Target: type II toxin-antitoxin system VapC family toxin from Saccharibacillus brassicae.

Target sequence: MGRNFIFGRSGILIRPYQKDAGGVGLNYLFDTNAAIELSKVYKEPYENEVQSLFGKLLVQGSLVFYSVITQAEFLSGKSKVNNIDFVNYFELEEAEEFLSVTPIIAKTAGNLRDKLSTMDQPIKIKMPDALILATAITHDLVLVTADADFRFSKILGVETFIFKPAAGIEGI

Starting nanobody, numbered sequentially along the chain: EVQLVESGGGLVQAGESLRLSCAASGSISRNARVGWYRQPPGKQREGVAAIRILFPKAYAESVKGRFAISKANAKNTVYLQMNSLRPEDTAVYYCKVHRRREQYWGQGTQVTVSS

Folding the sequences together gives this model.
Amino acid sequence: MGRNFIFGRSGILIRPYQKDAGGVGLNYLFDTNAAIELSKVYKEPYENEVQSLFGKLLVQGSLVFYSVITQAEFLSGKSKVNNIDFVNYFELEEAEEFLSVTPIIAKTAGNLRDKLSTMDQPIKIKMPDALILATAITHDLVLVTADADFRFSKILGVETFIFKPAAGIEGI
Amino acid sequence: EVQLVESGGGLVQAGESLRLSCAASGSISRNARVGWYRQPPGKQREGVAAIRILFPKAYAESVKGRFAISKANAKNTVYLQMNSLRPEDTAVYYCKVHRRREQYWGQGTQVTVSS
């Protein structure tokens, strides 16, 4: 197994997102905590950090994606989600934003997890997190997460947007 | 394929209003992202307003409170109400539908606001 992480190379076997060739823009991968934060009932004038980011991204034309891992994790907690329309959204099989775990993503996640665990200062991440990170690498996406421990992802060439969840909701 | 046709542009005086329409030739999915973009003379295309199911309508800061995006699903049409127009709103206005990993643009409609 090589030392090279696959980032910036992926996307050629499965039609991942493609950068807007005519403009400056980044596309984003929202992890499970970001999806939960986004799903909270919006009442003006209140909006949380993730909802505010999402609005900016919509206007700028940036794309927001989720891993199917996030889809699974979000739905596993759906009984605690007050926004039924958002639950129904995550139930859709046709939602364009749900990125599959491909063999390339699975291999990337496994290799990345193994490499991180064998460093001089080991970093242990759960397999769902490794799959989400591998998705971000493969599709060249900015990872949106509540987990500040993902700052190590810069070593892998993955930009992160780290937010704090709104008060009164415990993390997934 | 989805084809988009904008209409409603024109020449108006500052302070006046216009309503742009974007009619789609095919069904627009309820989950599709729909937005209005504009290209001012000699500048890059920029986002103006966007709408998507389940999310608040989003606006560029320069148009908040003056512009309103809406969608008539039964008519496969998206609207942009532009109030209190200013000369700096002069641009070609485009609607865009984002679906899966594909983007569909209209041909554009010219809005010119004279002082």
């Amino acid at each position: 197994m090589g030392r090279n992480f696959i980032f910036g190379r992926s996307g050629i076997l499965i039609r991942p997102y493609q950068k807007d060739a005519g403009g400056v823009g980044l596309n984003y991968l929202f992890d499970t905590n970001a999806a939960i934060e986004l799903s909270k009932v919006y009442k003006e004038p209140y909006e949380n950090e993730v909802q505010s980011l999402f609005g900016k991204l919509l206007v700028q034309g940036s794309l927001v994606f989720y891993s199917v891992i996030t889809q699974a994790e979000f739905l596993s907690g759906k009984s605690k989600v007050n926004n039924i329309d958002f639950v129904n959204y995550f139930e859709l099989e046709e939602a364009e934003e749900f990125l599959s775990v491909t063999p390339i993503i699975a291999k990337t996640a496994g290799n990345l997890r193994d490499k991180l665990s064998t460093m001089d200062q080991p970093i242990k991440i759960k397999m769902p997190d490794a799959l989400i990170l591998a998705t971000a690498i493969t599709h060249d996406l900015v990872l949106v997460t509540a987990d500040a421990d993902f700052r190590f992802s810069k070593i892998l060439g993955v930009e992160t947007f780290i937010f704090k969840p709104a008060a009164g909701i415990e993390g997934i | 394929e989805v084809q988009l046709v904008e209409s409603g542009g024109g020449l108006v005086q500052a302070g006046e209003s216009l309503r742009l329409s974007c009619a789609a030739s095919g069904s627009i999915s309820r989950n599709a992202r729909v937005g209005w973009y504009r290209q001012p003379p000699g500048k890059q295309r920029e986002g103006v307003a966007a709408i998507r199911i389940l999310f608040p309508k989003a606006y560029a800061e320069s148009v908040k409170g003056r512009f309103a995006i809406s969608k008539a699903n039964a008519k496969n049409t998206v609207y942009l109400q532009m109030n209190s127009l200013r000369p700096e709103d002069t641009a070609v206005y485009y609607c865009k539908v984002h679906r899966r990993r594909e983007q569909y643009w209209g041909q554009g409609t010219q809005v010119t606001v004279s002082s």

All structures and changes in binding described here were predicted by computation, and none was measured.

## Round 1: F55Y/H98Y

The F55Y/H98Y variant was predicted to bind about as tightly as the starting design, which remained the reference. The changes put tyrosines in CDR2 and CDR3, but neither design could be placed reliably on the target, so there were no contacts to compare.

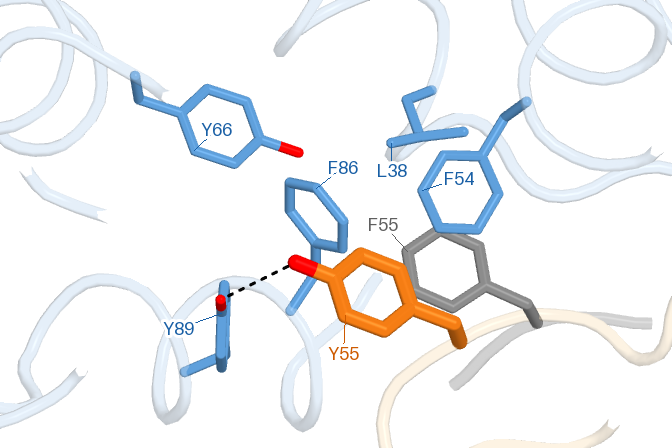
F55Y near target L38, F54, F86 and Y89, with the old side chain gray, the new one orange and target residues blue. Throughout, dashed lines are the polar contacts of just the one model drawn; only those that persist from model to model count as bonds in the text.

## Round 2: N31Y/F55E

When N31Y/F55E was modeled, the complex was destabilized, and the pair was dropped. CDR1 gained an aromatic ring while CDR2 traded one for a negative charge. The binding geometry stayed uncertain, and neither change could be singled out.

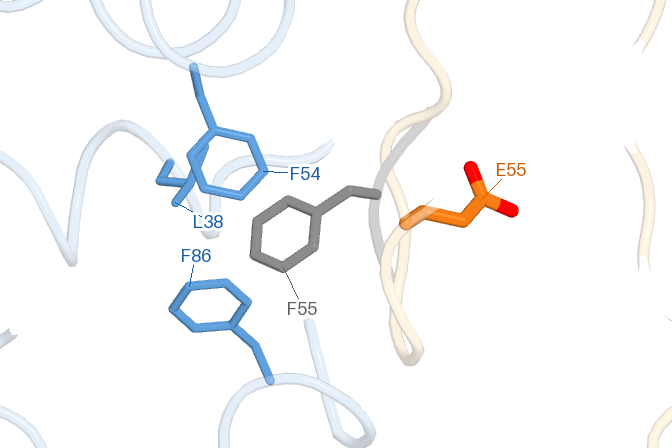
F55E with target L38, F54 and F86.

## Round 3: R101S

With R101S, the binder was expected to bind less tightly, so R101 stayed. Serine removed a long, positively charged side chain from CDR3, but without a dependable pose the loss could not be traced to a contact.

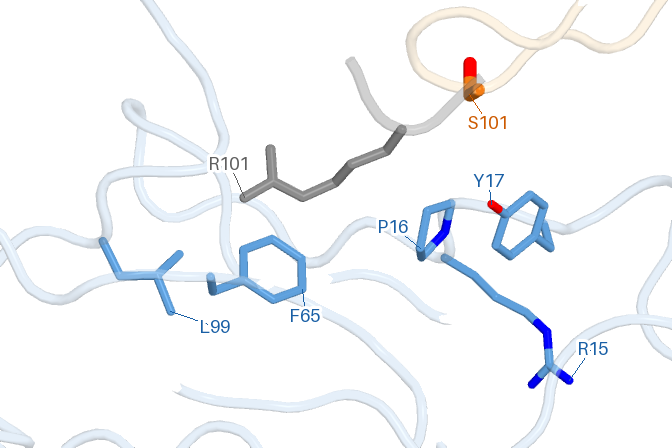
R101S with target R15, Y17, F65 and L99.

## Round 4: R30F

The R30F variant was predicted to bind less tightly than the reference and was set aside. It exchanged a charge in CDR1 for a hydrophobic ring. The binder's placement was still unresolved, leaving the result unexplained.

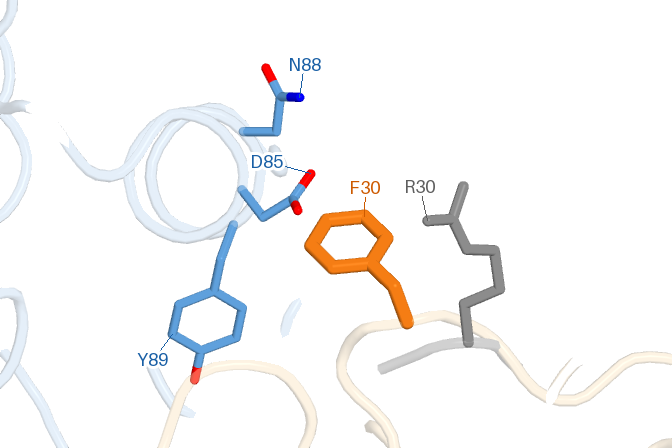
R30F with target D85, N88 and Y89.

## Round 5: Q103D

When Q103D was modeled, the complex was greatly stabilized, and this variant became the reference. Replacing a neutral amide in CDR3 with a shorter, acidic side chain gave the binder a credible pose. Yet D103 made no consistent contact with the target. The benefit may have been indirect, perhaps through the shape or charge balance of this arginine-rich loop.

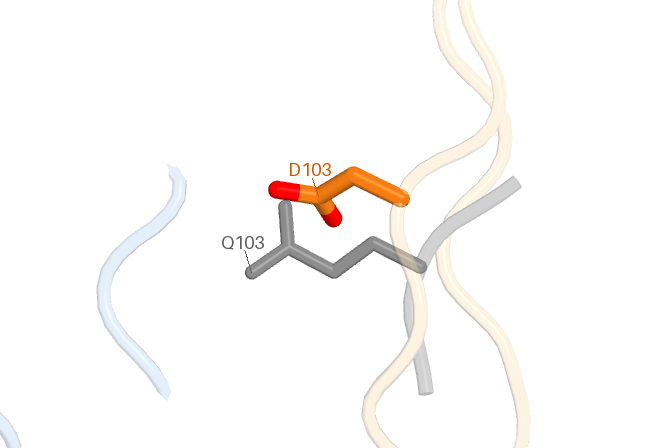
Q103D, with no target residue near enough to be drawn.

## Round 6: R33T/P56I

With R33T/P56I, binding was expected to weaken, and the reference was kept. In CDR1, R33 had rested against target L58 and L63, whereas T33 only grazed L58. In CDR2, P56 had lain against target Y42, while I56 met target F54 and Y89.

The binder also shifted. Its I53 and F55 reached target Y89 and D85, respectively, and its K64 formed a salt bridge with target E47. However, binder R52 left target L58, and binder L54 left target D85 and Y89. The cost could not be assigned to either change alone.

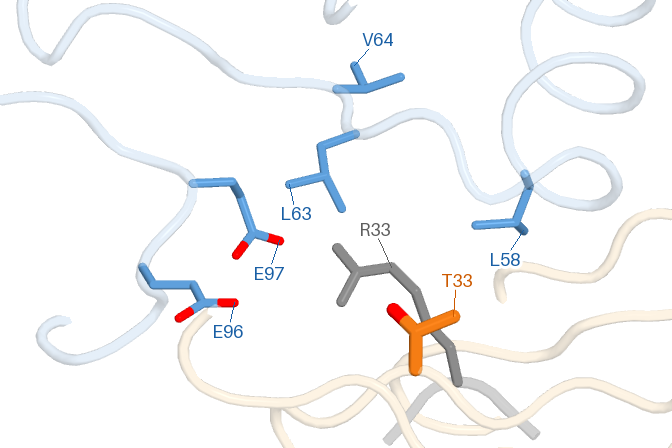
R33T with target L58, L63, E96 and E97.

## Round 7: P56F

The P56F variant was predicted to bind more tightly and became the reference, carrying Q103D with it. Where proline had touched target Y42, the phenyl ring settled against target L38, Q51, F54 and L58. A large nonpolar side chain probably suited this mostly hydrophobic helical patch.

Elsewhere, binder N31 gained contact with target L92, and binder R52 with target F54 and Y89. The improvement came even though binder L54 lost target Y89, and binder F55 lost target L38 and F54.

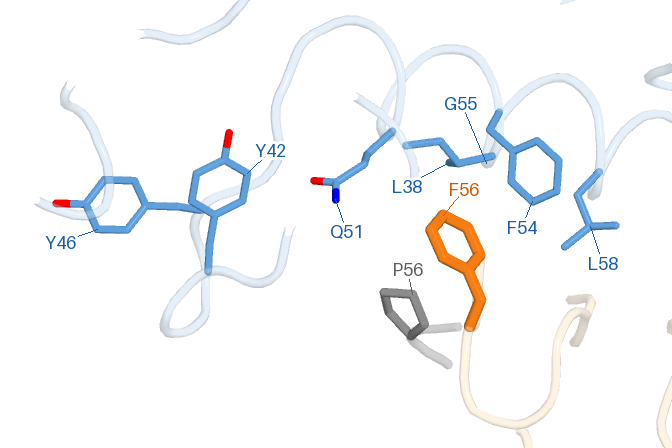
P56F with target L38, Y42, Q51, F54 and L58.

## Round 8: Y59N/R99I

When Y59N/R99I was modeled, the stability of the complex was essentially unaffected, and the reference stood. Binder position 59 only brushed target V59 with either side chain, and I99 gave up the marginal contact of R99 with target E96. Both positions appeared peripheral.

Binder F55 picked up target F54 and Y89, and binder R101 leaned on target E96, while binder I53 withdrew from target F86 and Y89.

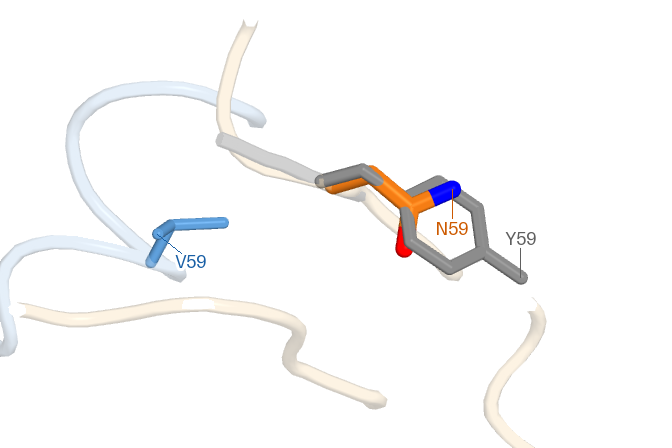
Y59N beside target V59.

## Round 9: A58F

With A58F, the binder was expected to bind far less tightly, so alanine was retained. This CDR2 residue had sat against target G55, and with phenylalanine no reliable pose remained. A helical glycine lets a partner approach closely, so there was probably room for a methyl group but not a ring.

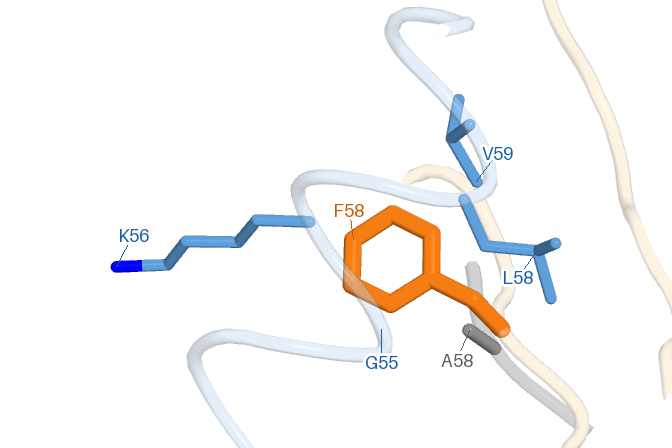
A58F with target G55, K56, L58 and V59.

## Round 10: L54N/A58F

The L54N/A58F variant was predicted to bind much more weakly and was discarded. Binder L54 and A58 had contacted target D85 and G55, respectively, but the variant could not be positioned with confidence. A58F alone had done the same, so little could be learned about L54N.

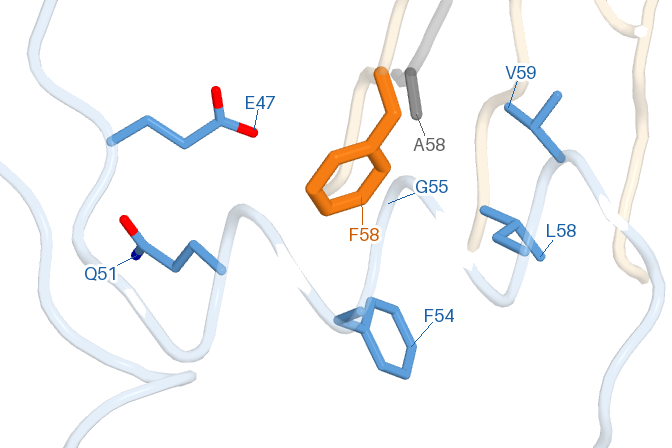
A58F with target Q51, F54, G55, L58 and V59.

## Round 11: R33T/A50P

When R33T/A50P was modeled, the complex was strongly destabilized, and neither change was kept. Binder R33 had hydrogen-bonded to the backbone of target L57, L58 and S62 and lain against L58, G61 and L63. T33 held no lasting contact. Binder P50 kept alanine's contact with target L58 and added V59.

Binder R52 and H98 also lost their packing against target Y89 and L63, respectively, and binder R100 lost a backbone hydrogen bond to target E96. Either the disengaged position 33 or a backbone constrained by proline could have contributed.

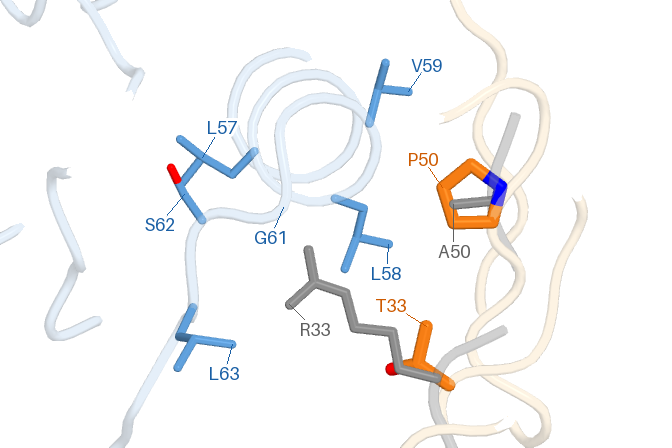
R33T/A50P with target L57, L58, V59, G61, S62 and L63.

## Round 12: L54V/F56Y

With L54V/F56Y, the binder was expected to bind less tightly, and the pair was dropped. The shorter V54 barely reached target D85, against which leucine had packed. Binder Y56 stayed on target L38 and F54 and hydrogen-bonded to the L38 backbone, but lost target Q51 and L58. The new bond apparently did not repay the lost packing, though the two changes were not separated.

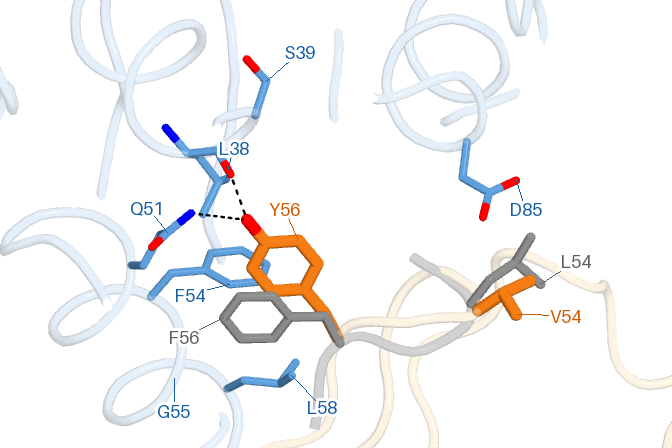
L54V/F56Y with target L38, Q51, F54, L58 and D85.

## Round 13: R33E

The R33E variant was predicted to bind far less tightly and was rejected. Arginine's backbone hydrogen bonds and packing gave way to a glancing contact with target L58. Binder D103 gained target Y17, while binder R52 lost its packing against target Y89. Glutamate probably fit poorly because a carboxylate can neither donate hydrogen bonds to backbone carbonyls nor offer leucine a nonpolar surface.

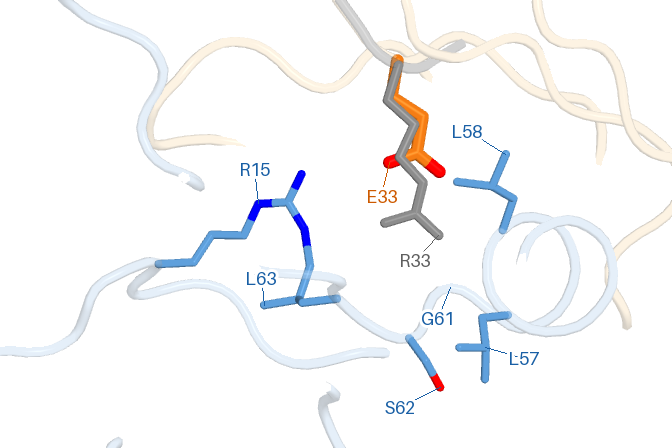
R33E with target L57, L58, G61, S62 and L63.

## Round 14: Y59W/R101K

When Y59W/R101K was modeled, the complex was severely destabilized, leaving the reference in place. Binder W59, like tyrosine, only skimmed target V59. In CDR3, K101 preserved the backbone hydrogen bond to target E96 but lost arginine's contact with target Y17. Binder R33 gained target E97.

Arginine's flat guanidinium group may have suited the tyrosine ring better, but the contacts did not fully explain so large a loss, and the bulky tryptophan could also have mattered.

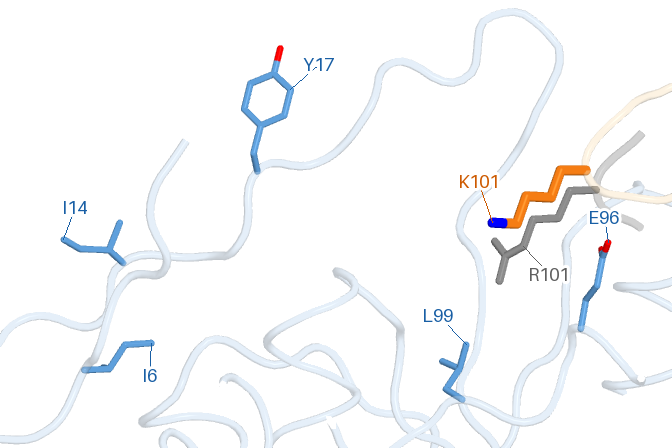
R101K with target I14, Y17, E96 and L99.

## Round 15: I51G

With I51G, the binder was expected to bind about as tightly, and the change was not carried forward. In CDR2, I51 had no persistent target contact, and G51 scarcely reached target L58. The pose moved: binder R52 lost target F54 and L58 and its hydrogen bond to Y89, while binder F55 gained target F54 and Y89. These exchanges may have offset each other.

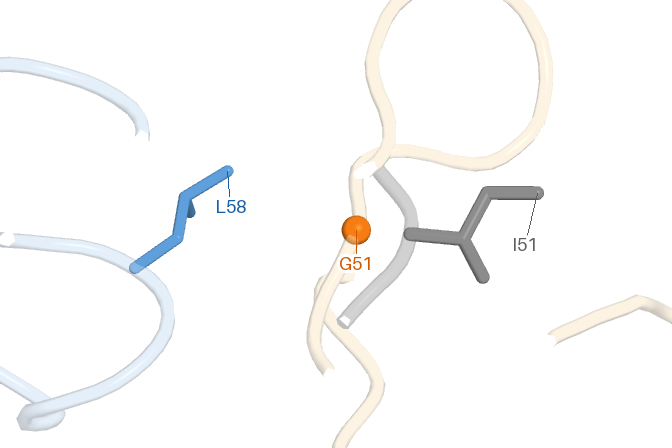
I51G beside target L58.

## Round 16: R33V/I51F

The R33V/I51F variant was predicted to bind more tightly and became the reference. V33 gave up arginine's hydrogen bonds and its contacts with target G61 and L63 but, unlike threonine or glutamate, stayed packed against target L58. Binder F51, like isoleucine, made no sustained target contact.

CDR2 contacts were redistributed. Binder L54 regained target Y89, binder F55 regained target L38 and F54, and binder I53 left target F86 and Y89. Nonpolar valine plausibly suited the leucine, and F51 may have adjusted the loop indirectly, but neither change was tested alone.

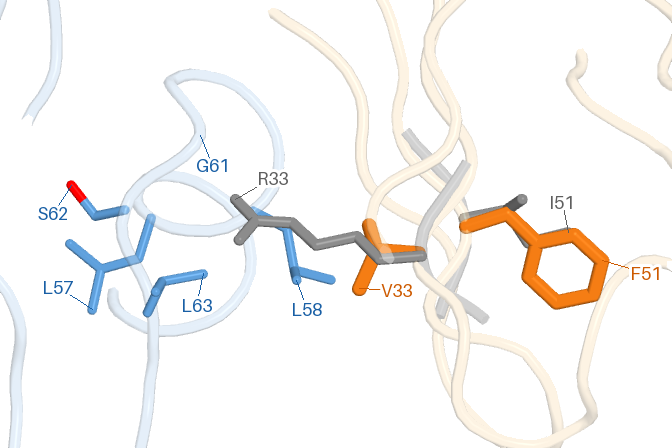
R33V/I51F with target L57, L58, G61, S62 and L63.

## The resulting design

The best design carried R33V/I51F/P56F/Q103D. It had a confidently modeled interface and was predicted to bind far more tightly than the start.

Final sequence: EVQLVESGGGLVQAGESLRLSCAASGSISRNAVVGWYRQPPGKQREGVAAFRILFFKAYAESVKGRFAISKANAKNTVYLQMNSLRPEDTAVYYCKVHRRREDYWGQGTQVTVSS

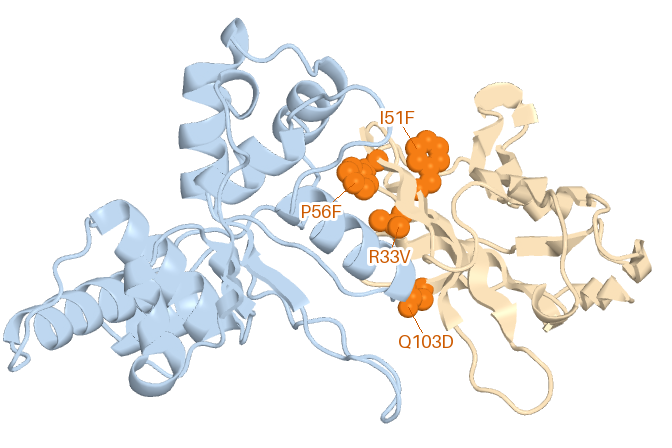
The whole final complex, with the target pale blue, the binder pale orange and side chains that differ from the start as orange spheres.

## What the predictions favored

The predictions favored a hydrophobic CDR2 face against the target's helices. Binder F56 covered target L38, Q51, F54 and L58, and binder F55 contacted target L38, F54, D85, F86 and Y89 in the final model. Binder R52 combined packing against target F54, L58 and Y89 with a hydrogen bond to Y89 and a salt bridge to E97. Small side chains occupied the close approaches, with binder A58 against target G55 and binder A50 against target L58 and V59.

Around this core, binder N31 met target L92, and binder H98 met target L63. Position 33 fared best when it packed against target L58, as arginine did and as valine did alongside F51. Aspartate was strongly favored over glutamine at binder position 103. It ended up hydrogen-bonded to target Y17, although its benefit preceded that contact.

The predictions argued most clearly against a bulky ring at binder position 58 and a negative charge at 33. They also disfavored R30F and both designs that replaced R101. T33, P50, Y56 and W59 appeared only in pairs predicted to weaken binding, so the case against each was less certain.